Q: The target is an anti-sigma factor antagonist from Streptomyces, and the binder is a nanobody of 112 residues.

Target sequence: MGTHHVTFGLRHRTMGDTLLLLPRGELDAWADQELFPRIADLLDRPGDPALSGVVVDLGAVTFLDAGGLRLLVRLRNRTCLSGTELRLARTPAKVRRVLRLSRLERTFTFLDEPRSPCDKASGRGVPA

Starting nanobody: EVQLVESGGGLVQAGGSLRLSCVASGITSLSYEMAWYRQPPGNERDWVATIVGDFTYYADSVKGRFTVSRDNAKNTLYLQMNSLEPEDTATYYCWDGKRKIWGQGTLVTVSS

Predicted complex (target, then binder):
Amino acid sequence: MGTHHVTFGLRHRTMGDTLLLLPRGELDAWADQELFPRIADLLDRPGDPALSGVVVDLGAVTFLDAGGLRLLVRLRNRTCLSGTELRLARTPAKVRRVLRLSRLERTFTFLDEPRSPCDKASGRGVPA
Amino acid sequence: EVQLVESGGGLVQAGGSLRLSCVASGITSLSYEMAWYRQPPGNERDWVATIVGDFTYYADSVKGRFTVSRDNAKNTLYLQMNSLEPEDTATYYCWDGKRKIWGQGTLVTVSS
């Protein structure tokens, strides 16, 4: 067995009802296998206030392949099941392209997207 | 009822500075996810900056010039705008990311 260098990491912080995830490096099948269980534990916190949101800051991600894509999809699916809102921040252009080519871009919410003047958020405080 | 009211807009010359405030009423605390957007005349509403807890995120066009911050004791979100350019002219809106509500907006005009 050769020496295998880990090329990814994860930092996280919980701030009130929001969880911030800061993965870094190369998100591949190994990252999916290692990081998803840790994230799932952070999402499943009995006795803590329910999370209303998760932000994934992708700014330190240098590479993403099908395994890394699976990690993001599993996270989206998990947060959807719990009613927790997921947002992607600082998504590198190459990661955004992988999502687009995989026809998954529209299934994620990005913090850096423009909003239409007709986006009413249930019609409060915004011009119709 | 929860309301967001922006203030601090006005006319300023290019290179100048302004600080916008967004005061939230009807709540005991700001949401951990708050943002600023802007709508230039005749254009769509563009993202400017977001604050999530201690973390801040900025549109490329404002990085290094604008700073978002909050004062939870005052239920107030701030946008410090430095080195203003005519292209920063817009109505600026506060956005509560959890409650999905907008403020009424404050106009910033940057003259050349």

How does the starting design sit?

A: Every structure and binding effect here is computed rather than measured. Numbering runs sequentially along each chain, without an antibody scheme.

The nanobody's CDR2 lies across the target's strands, with V52 against target V55, F55 against target R13, M15 and L20, and Y57 hydrogen-bonded to target D57. Binder E33, D54, K98 and K100 form salt bridges with target R87, R13, D17 and E85, respectively. Binder Y32 covers target M15 and G16, while framework residues Y37, R45, W47 and W102 meet the target loop from L111 to R115.

Q: Each swap is made in the incumbent, the best nanobody so far. Would the design with Y57L, in CDR2, be expected to bind less well than the starting design?

A: Yes, far weaker binding is predicted. Besides its hydrogen bond to target D57, the tyrosine rests against target A89, R90 and L111. Leucine has neither ring nor hydroxyl, and the design cannot be placed reliably on the target. The starting design stays.

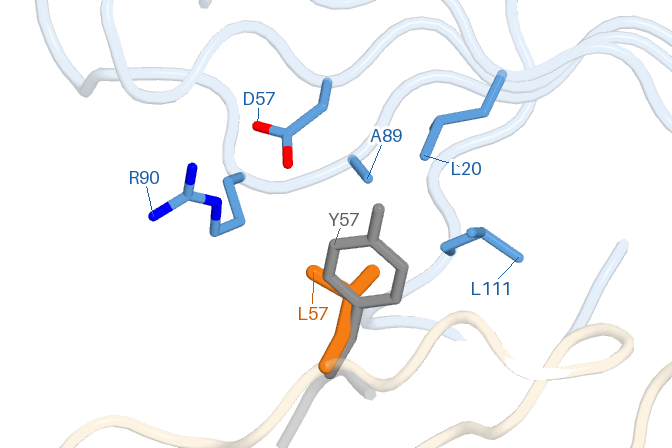
Y57L near target D57, A89, R90 and L111, with the old side chain gray, the new one orange and target residues blue. These views use one predicted model apiece and draw its polar contacts as dashes; the text goes by what most predictions agree on, which may be fewer bonds.

Q: Is K100Y, in CDR3, expected to enhance or reduce affinity?

A: It is expected to do neither, so it is not kept. Lysine pairs with target E85 but sits near the like charge of target R87. Tyrosine hydrogen-bonds to E85 and leans on target R124, and the pose shifts. Losing the salt bridge may offset relieving the repulsion.

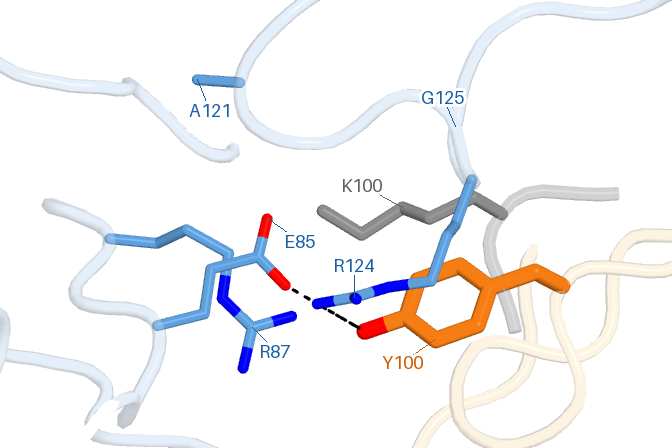
K100Y with target E85, R87 and R124.

Q: If G97Q, in CDR3, were the only difference from the incumbent, would predicted binding remain the same?

A: No, it is predicted to increase greatly, and this design becomes the incumbent. Glycine only grazes target E85 and R87. Glutamine lies along R87 and hydrogen-bonds to target E85 and R115, probably because its amide, both donor and acceptor, suits a patch of mixed charge. Binder K100 is no longer close to R87, though binder E33 and F55 lose some packing.

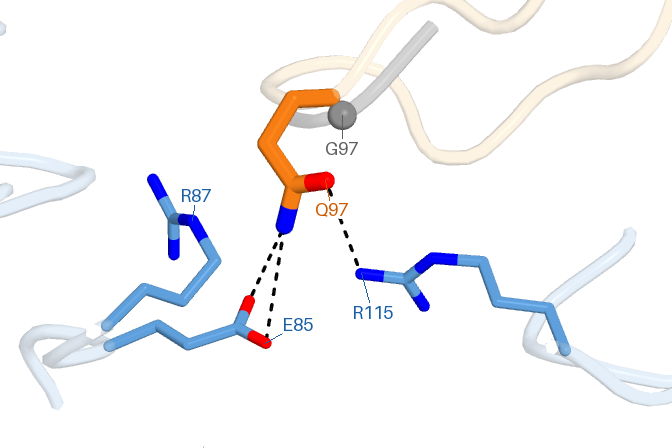
G97Q with target E85, R87 and R115.

Q: Would I101W, also in CDR3, be expected to weaken binding?

A: No, comparable binding is predicted, and the incumbent stands. Isoleucine has no lasting contact with the target, and even tryptophan merely brushes target R124, so the extra bulk seems to have little to work with.

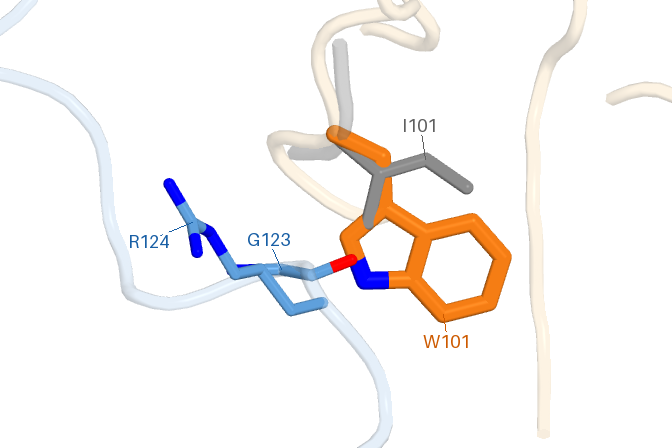
I101W with target G123 and R124.

Q: Is K100H expected to be affinity-enhancing or affinity-reducing?

A: It is expected to be enhancing, and it joins G97Q in the incumbent. Lysine's salt bridge to target E85 now comes with a nearby like charge, target R115. Histidine, largely neutral, hydrogen-bonds to both and rests against E85. Tyrosine brought no gain in the earlier background, so histidine's particular size and geometry may matter as well as its neutrality.

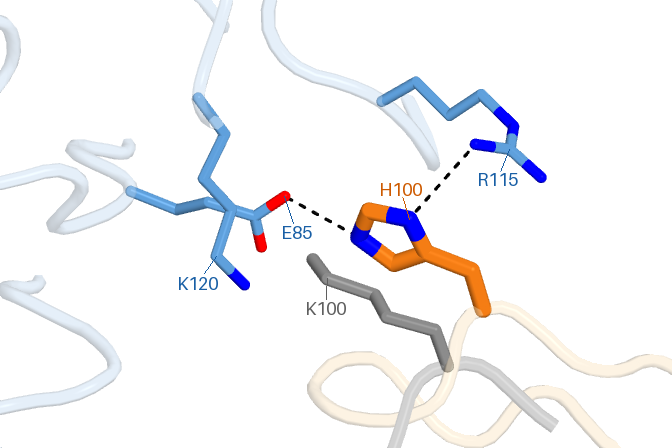
K100H with target E85, R115 and K120.

Q: With G53Y in CDR2 as the only difference, would predicted binding hold steady?

A: No, it is predicted to decrease, so glycine stays. Tyrosine turns a glancing contact with target M15 into a fuller one, and binder Y37 gains a hydrogen bond to the backbone of target D112. However, binder V52 comes away from target V55, which may cost more than those gains repay.

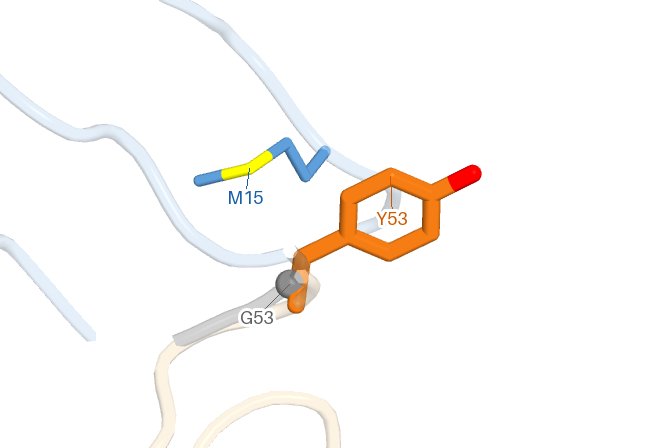
G53Y with target M15.

Q: Would the Y57H design be predicted to bind less well than the incumbent?

A: Yes, much weaker binding is expected, and the swap is dropped. No dependable binding mode emerges. Histidine is aromatic and can hydrogen-bond, but it is probably too short to reach target D57 while covering target A89, R90 and L111 as tyrosine does.

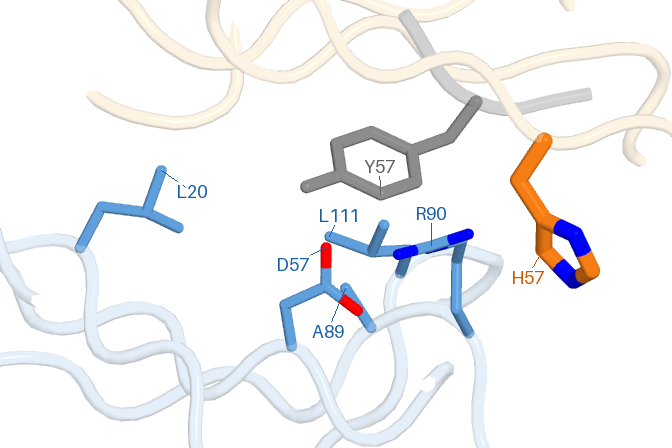
Y57H with target D57, A89, R90 and L111.

Q: Is F55R, in CDR2, expected to raise or lower affinity?

A: It is expected to lower it sharply, so phenylalanine stays. The ring lies against target R13 and L20. Arginine touches target L20 and L22 and forms a salt bridge with target D57, but brings its charge close to target R11 and R90. That repulsion plausibly outweighs the new pairing.

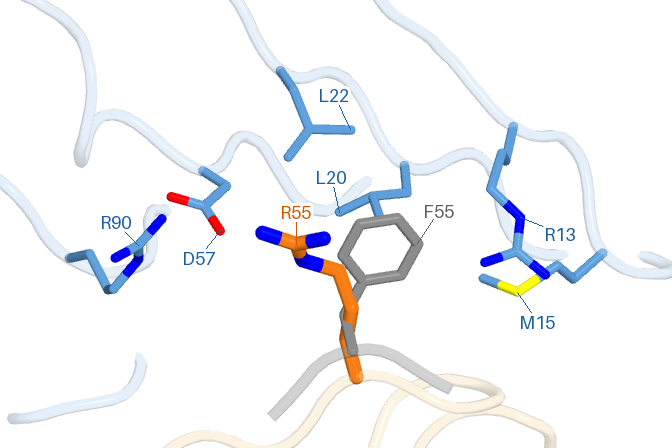
F55R with target R13, L20, L22, D57 and R90.

Q: If F55Y were the only difference, would modelled binding remain the same?

A: Yes, it is predicted to stay about the same, and the incumbent is unchanged. Tyrosine keeps the contact with target L20 and loses the one with target R13. Its hydroxyl appears to be tolerated without finding a partner.

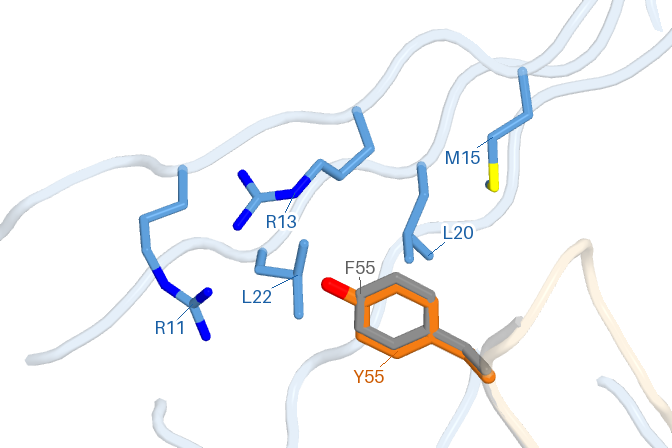
F55Y with target R13, M15 and L20.

Q: Would the design with E33I, in CDR1, be expected to bind less well than the incumbent?

A: No, better binding is predicted, and the swap is carried forward with G97Q and K100H. Glutamate forms a salt bridge with target R87, whereas isoleucine settles against target T18 and V55. Binder Y32 also reaches T18, and binder Y37 and H100 gain hydrogen bonds to the target's D112 backbone and S116, although W47 and Q97 lose some packing. A nonpolar fit against the strands seems worth more here than the charge pair.

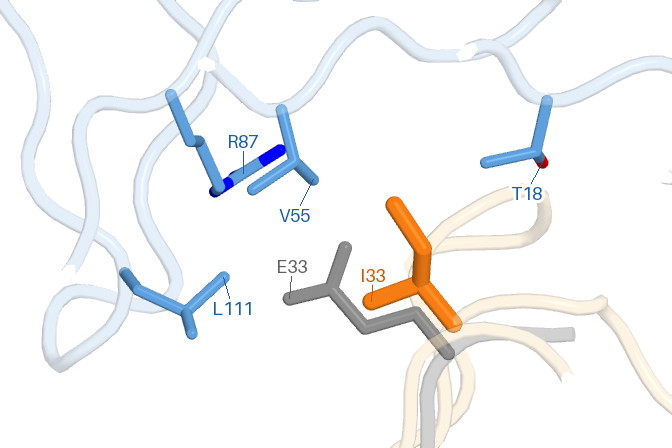
E33I with target T18, V55 and R87.

Q: Is Y57F expected to enhance or reduce affinity?

A: It is expected to reduce it greatly, and tyrosine stays. The design has no trustworthy placement on the target. Phenylalanine keeps the ring and removes only the hydroxyl, which points to the hydrogen bond with target D57 as a key part of the interface.

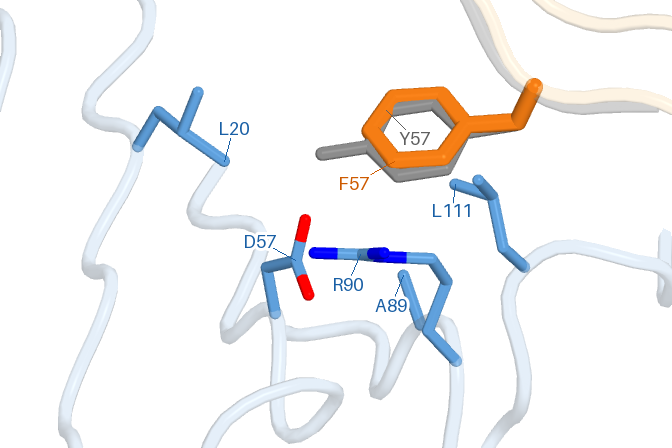
Y57F laid onto the earlier design's pose, with target D57, A89, R90 and L111.

Q: If Y32W, in CDR1, were the only change, would computed binding be unaffected?

A: Yes, it is predicted to be much the same, so the swap is not adopted. Tryptophan covers target M15, G16 and T18 just as tyrosine does, and the larger ring finds nothing new.

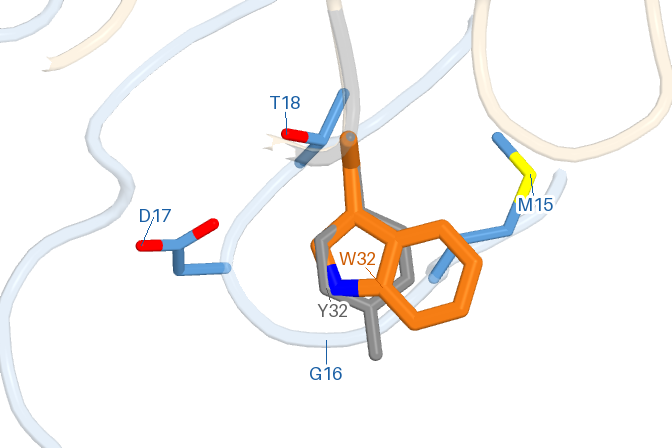
Y32W with target M15, G16 and T18.

Q: Would weaker binding be expected from F55V?

A: No, comparable binding is predicted, and the incumbent holds. Valine keeps target L20 but gives up target R13 and M15, while binder W102 loses touch with target P127. Taken with the tyrosine and arginine designs, this suggests that an uncharged side chain against L20 is enough.

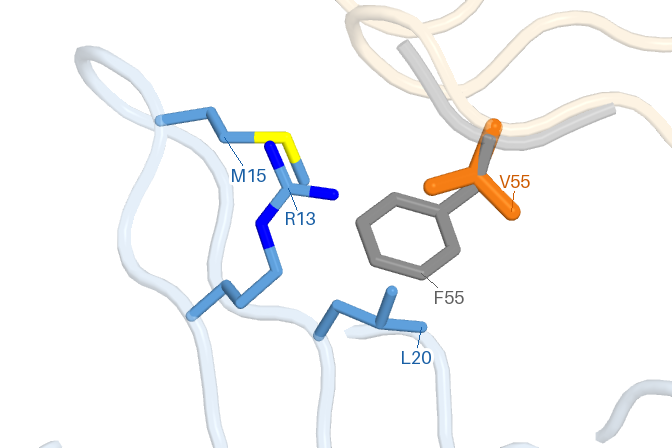
F55V with target R13, M15 and L20.

Q: Is T50D, in CDR2, expected to be affinity-enhancing or affinity-reducing?

A: It is expected to be strongly reducing, so threonine stays. Both residues touch target L111, and aspartate adds a salt bridge with target R87. Yet binder Y37 loses its hold on target D112, and binder H100 its hydrogen bond to target S116. A carboxylate beside a leucine may be costly to desolvate and may unsettle the neighboring loop.

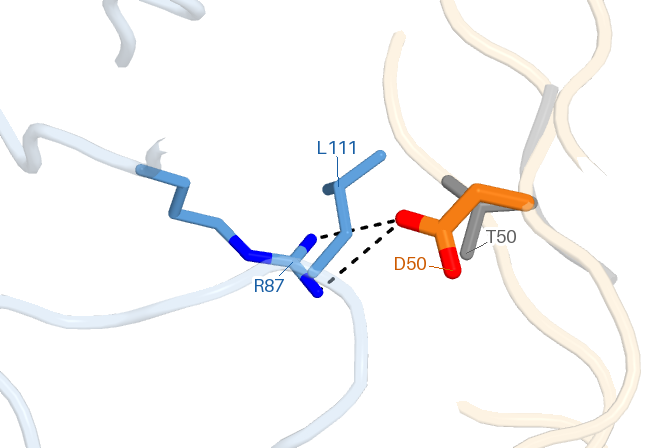
T50D with target R87 and L111.

Q: If Y57S were the only difference from the incumbent, would predicted binding remain the same?

A: No, it is predicted to fall steeply, and the swap is discarded. The way this design would sit is left uncertain. Serine has a hydroxyl, but presumably needs tyrosine's length to bring it to target D57, and it offers no ring to cover target A89, R90 and L111.

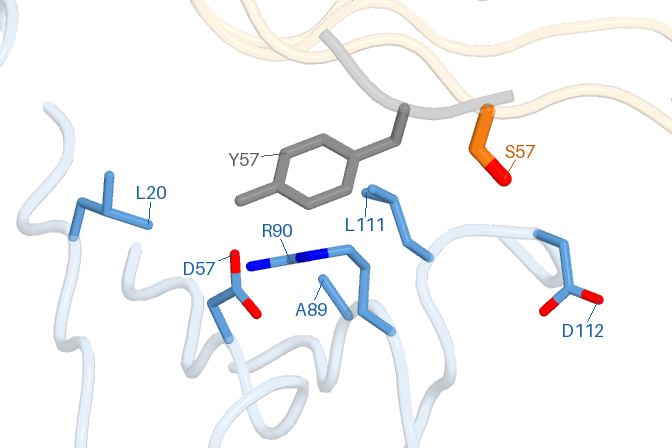
Y57S with target D57, A89, R90 and L111.

Q: Would the design with V52T, in CDR2, be predicted to bind less well?

A: Yes, far weaker binding is expected, and valine stays. Binder V52 nestles against target V55, and with threonine no convincing complex is predicted. The two side chains are nearly the same shape, so the likely problem is a hydroxyl replacing a methyl in a nonpolar spot.

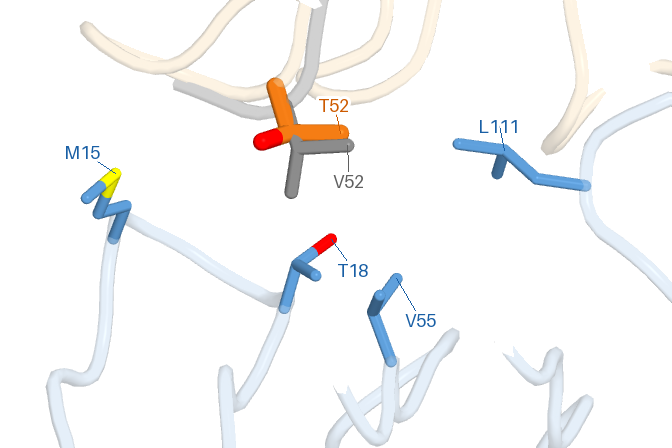
V52T with target M15, T18, V55 and L111.

Q: Is G53F expected to strengthen or weaken binding?

A: It is expected to do neither, so glycine remains. Where glycine skims target M15, phenylalanine spreads over target R13, T14, M15, T18 and L20. Binder W95 gains target R87, while binder Y32 and W102 lose target G16 and P127. Unlike tyrosine in an earlier incumbent, it leaves binder V52 in contact, but the contacts do not explain why so much added surface brings no gain.

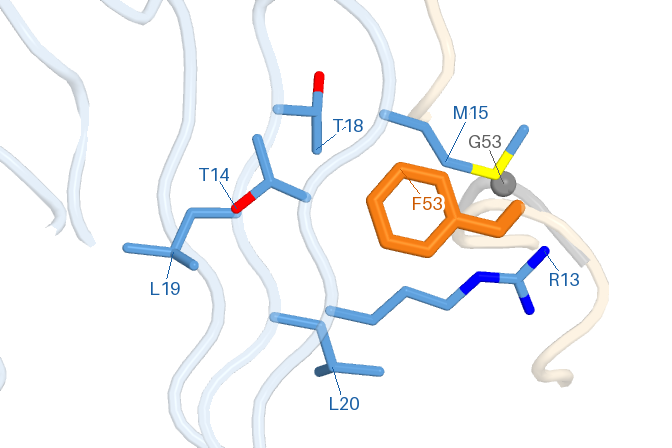
G53F with target R13, T14, M15, T18 and L20.

Q: If Y32R were the only difference, would modelled binding remain the same?

A: Yes, it is predicted to remain about the same, and tyrosine is retained. Arginine still lies against target M15 and T18, though no longer G16. Its long aliphatic stem can apparently stand in for a ring here.

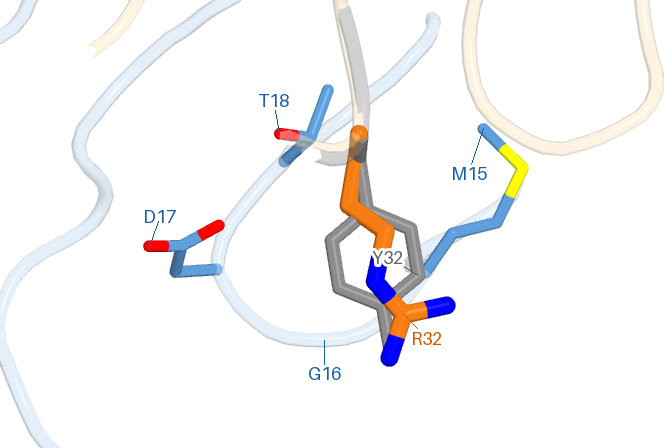
Y32R with target M15, G16 and T18.

Q: H100K restores the original lysine. Would this design be expected to bind less well than the incumbent?

A: Yes, weaker binding is predicted, so histidine stays. Histidine hydrogen-bonds to target E85, S116 and the backbone of P114. Lysine trades these for salt bridges with target E85 and D119, and binder W102 loses target P127. Histidine's close fit to this loop appears to be worth more than the charge pairs.

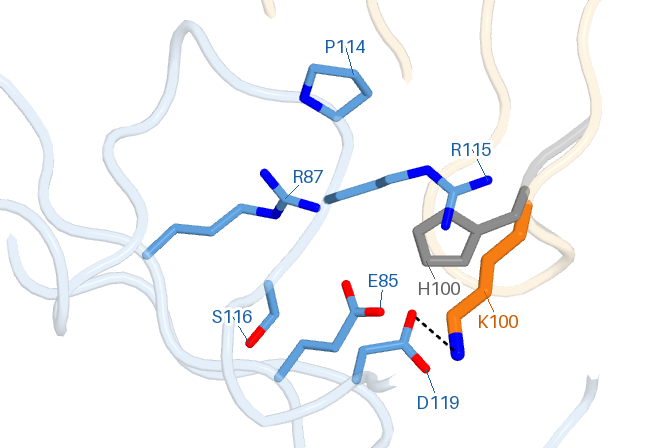
H100K with target E85, P114, S116 and D119.

Q: Which design comes out best overall?

A: The one carrying E33I, G97Q and K100H. It has a confidently modelled interface and is predicted to bind far better than the starting design.

Final nanobody: EVQLVESGGGLVQAGGSLRLSCVASGITSLSYIMAWYRQPPGNERDWVATIVGDFTYYADSVKGRFTVSRDNAKNTLYLQMNSLEPEDTATYYCWDQKRHIWGQGTLVTVSS

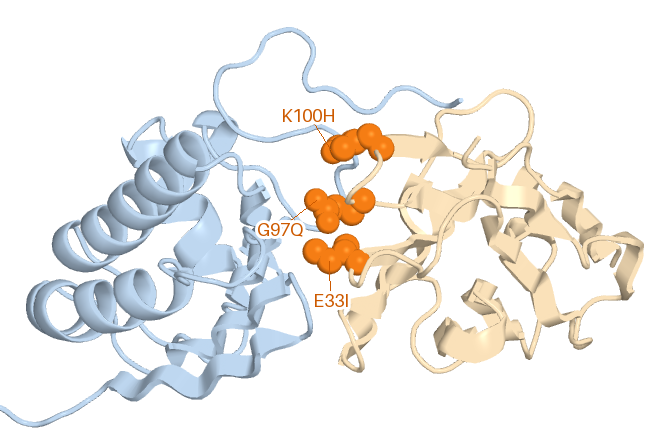
The whole final complex, with the target pale blue, the binder pale orange and the side chains that differ from the start as orange spheres.

Q: What does this target want from a binder?

A: On the target's strands, the predictions favor tyrosine at binder position 57, whose ring and hydroxyl both seem necessary near target D57. They also favor nonpolar side chains facing target V55, namely valine at binder 52 and isoleucine at 33. Near target E85 they favor neutral hydrogen-bonding residues, glutamine at binder 97 and histidine at 100. Binder Y37, W47, W95 and W102 lie along the target's C-terminal stretch and K98 pairs with target D17, though no swap tests them.

There is more latitude elsewhere. Binder position 55 accepts phenylalanine, tyrosine or valine against target L20, and 32 accepts tyrosine, tryptophan or arginine. Extra bulk at 53 or 101 brings no predicted gain.

The predictions argue against replacing binder Y57, and against threonine at 52, tyrosine at 53, aspartate at 50 and arginine at 55. A salt bridge alone is a poor guide on this surface, since the swaps that introduce one at 50, 55 and 100 all lower predicted binding.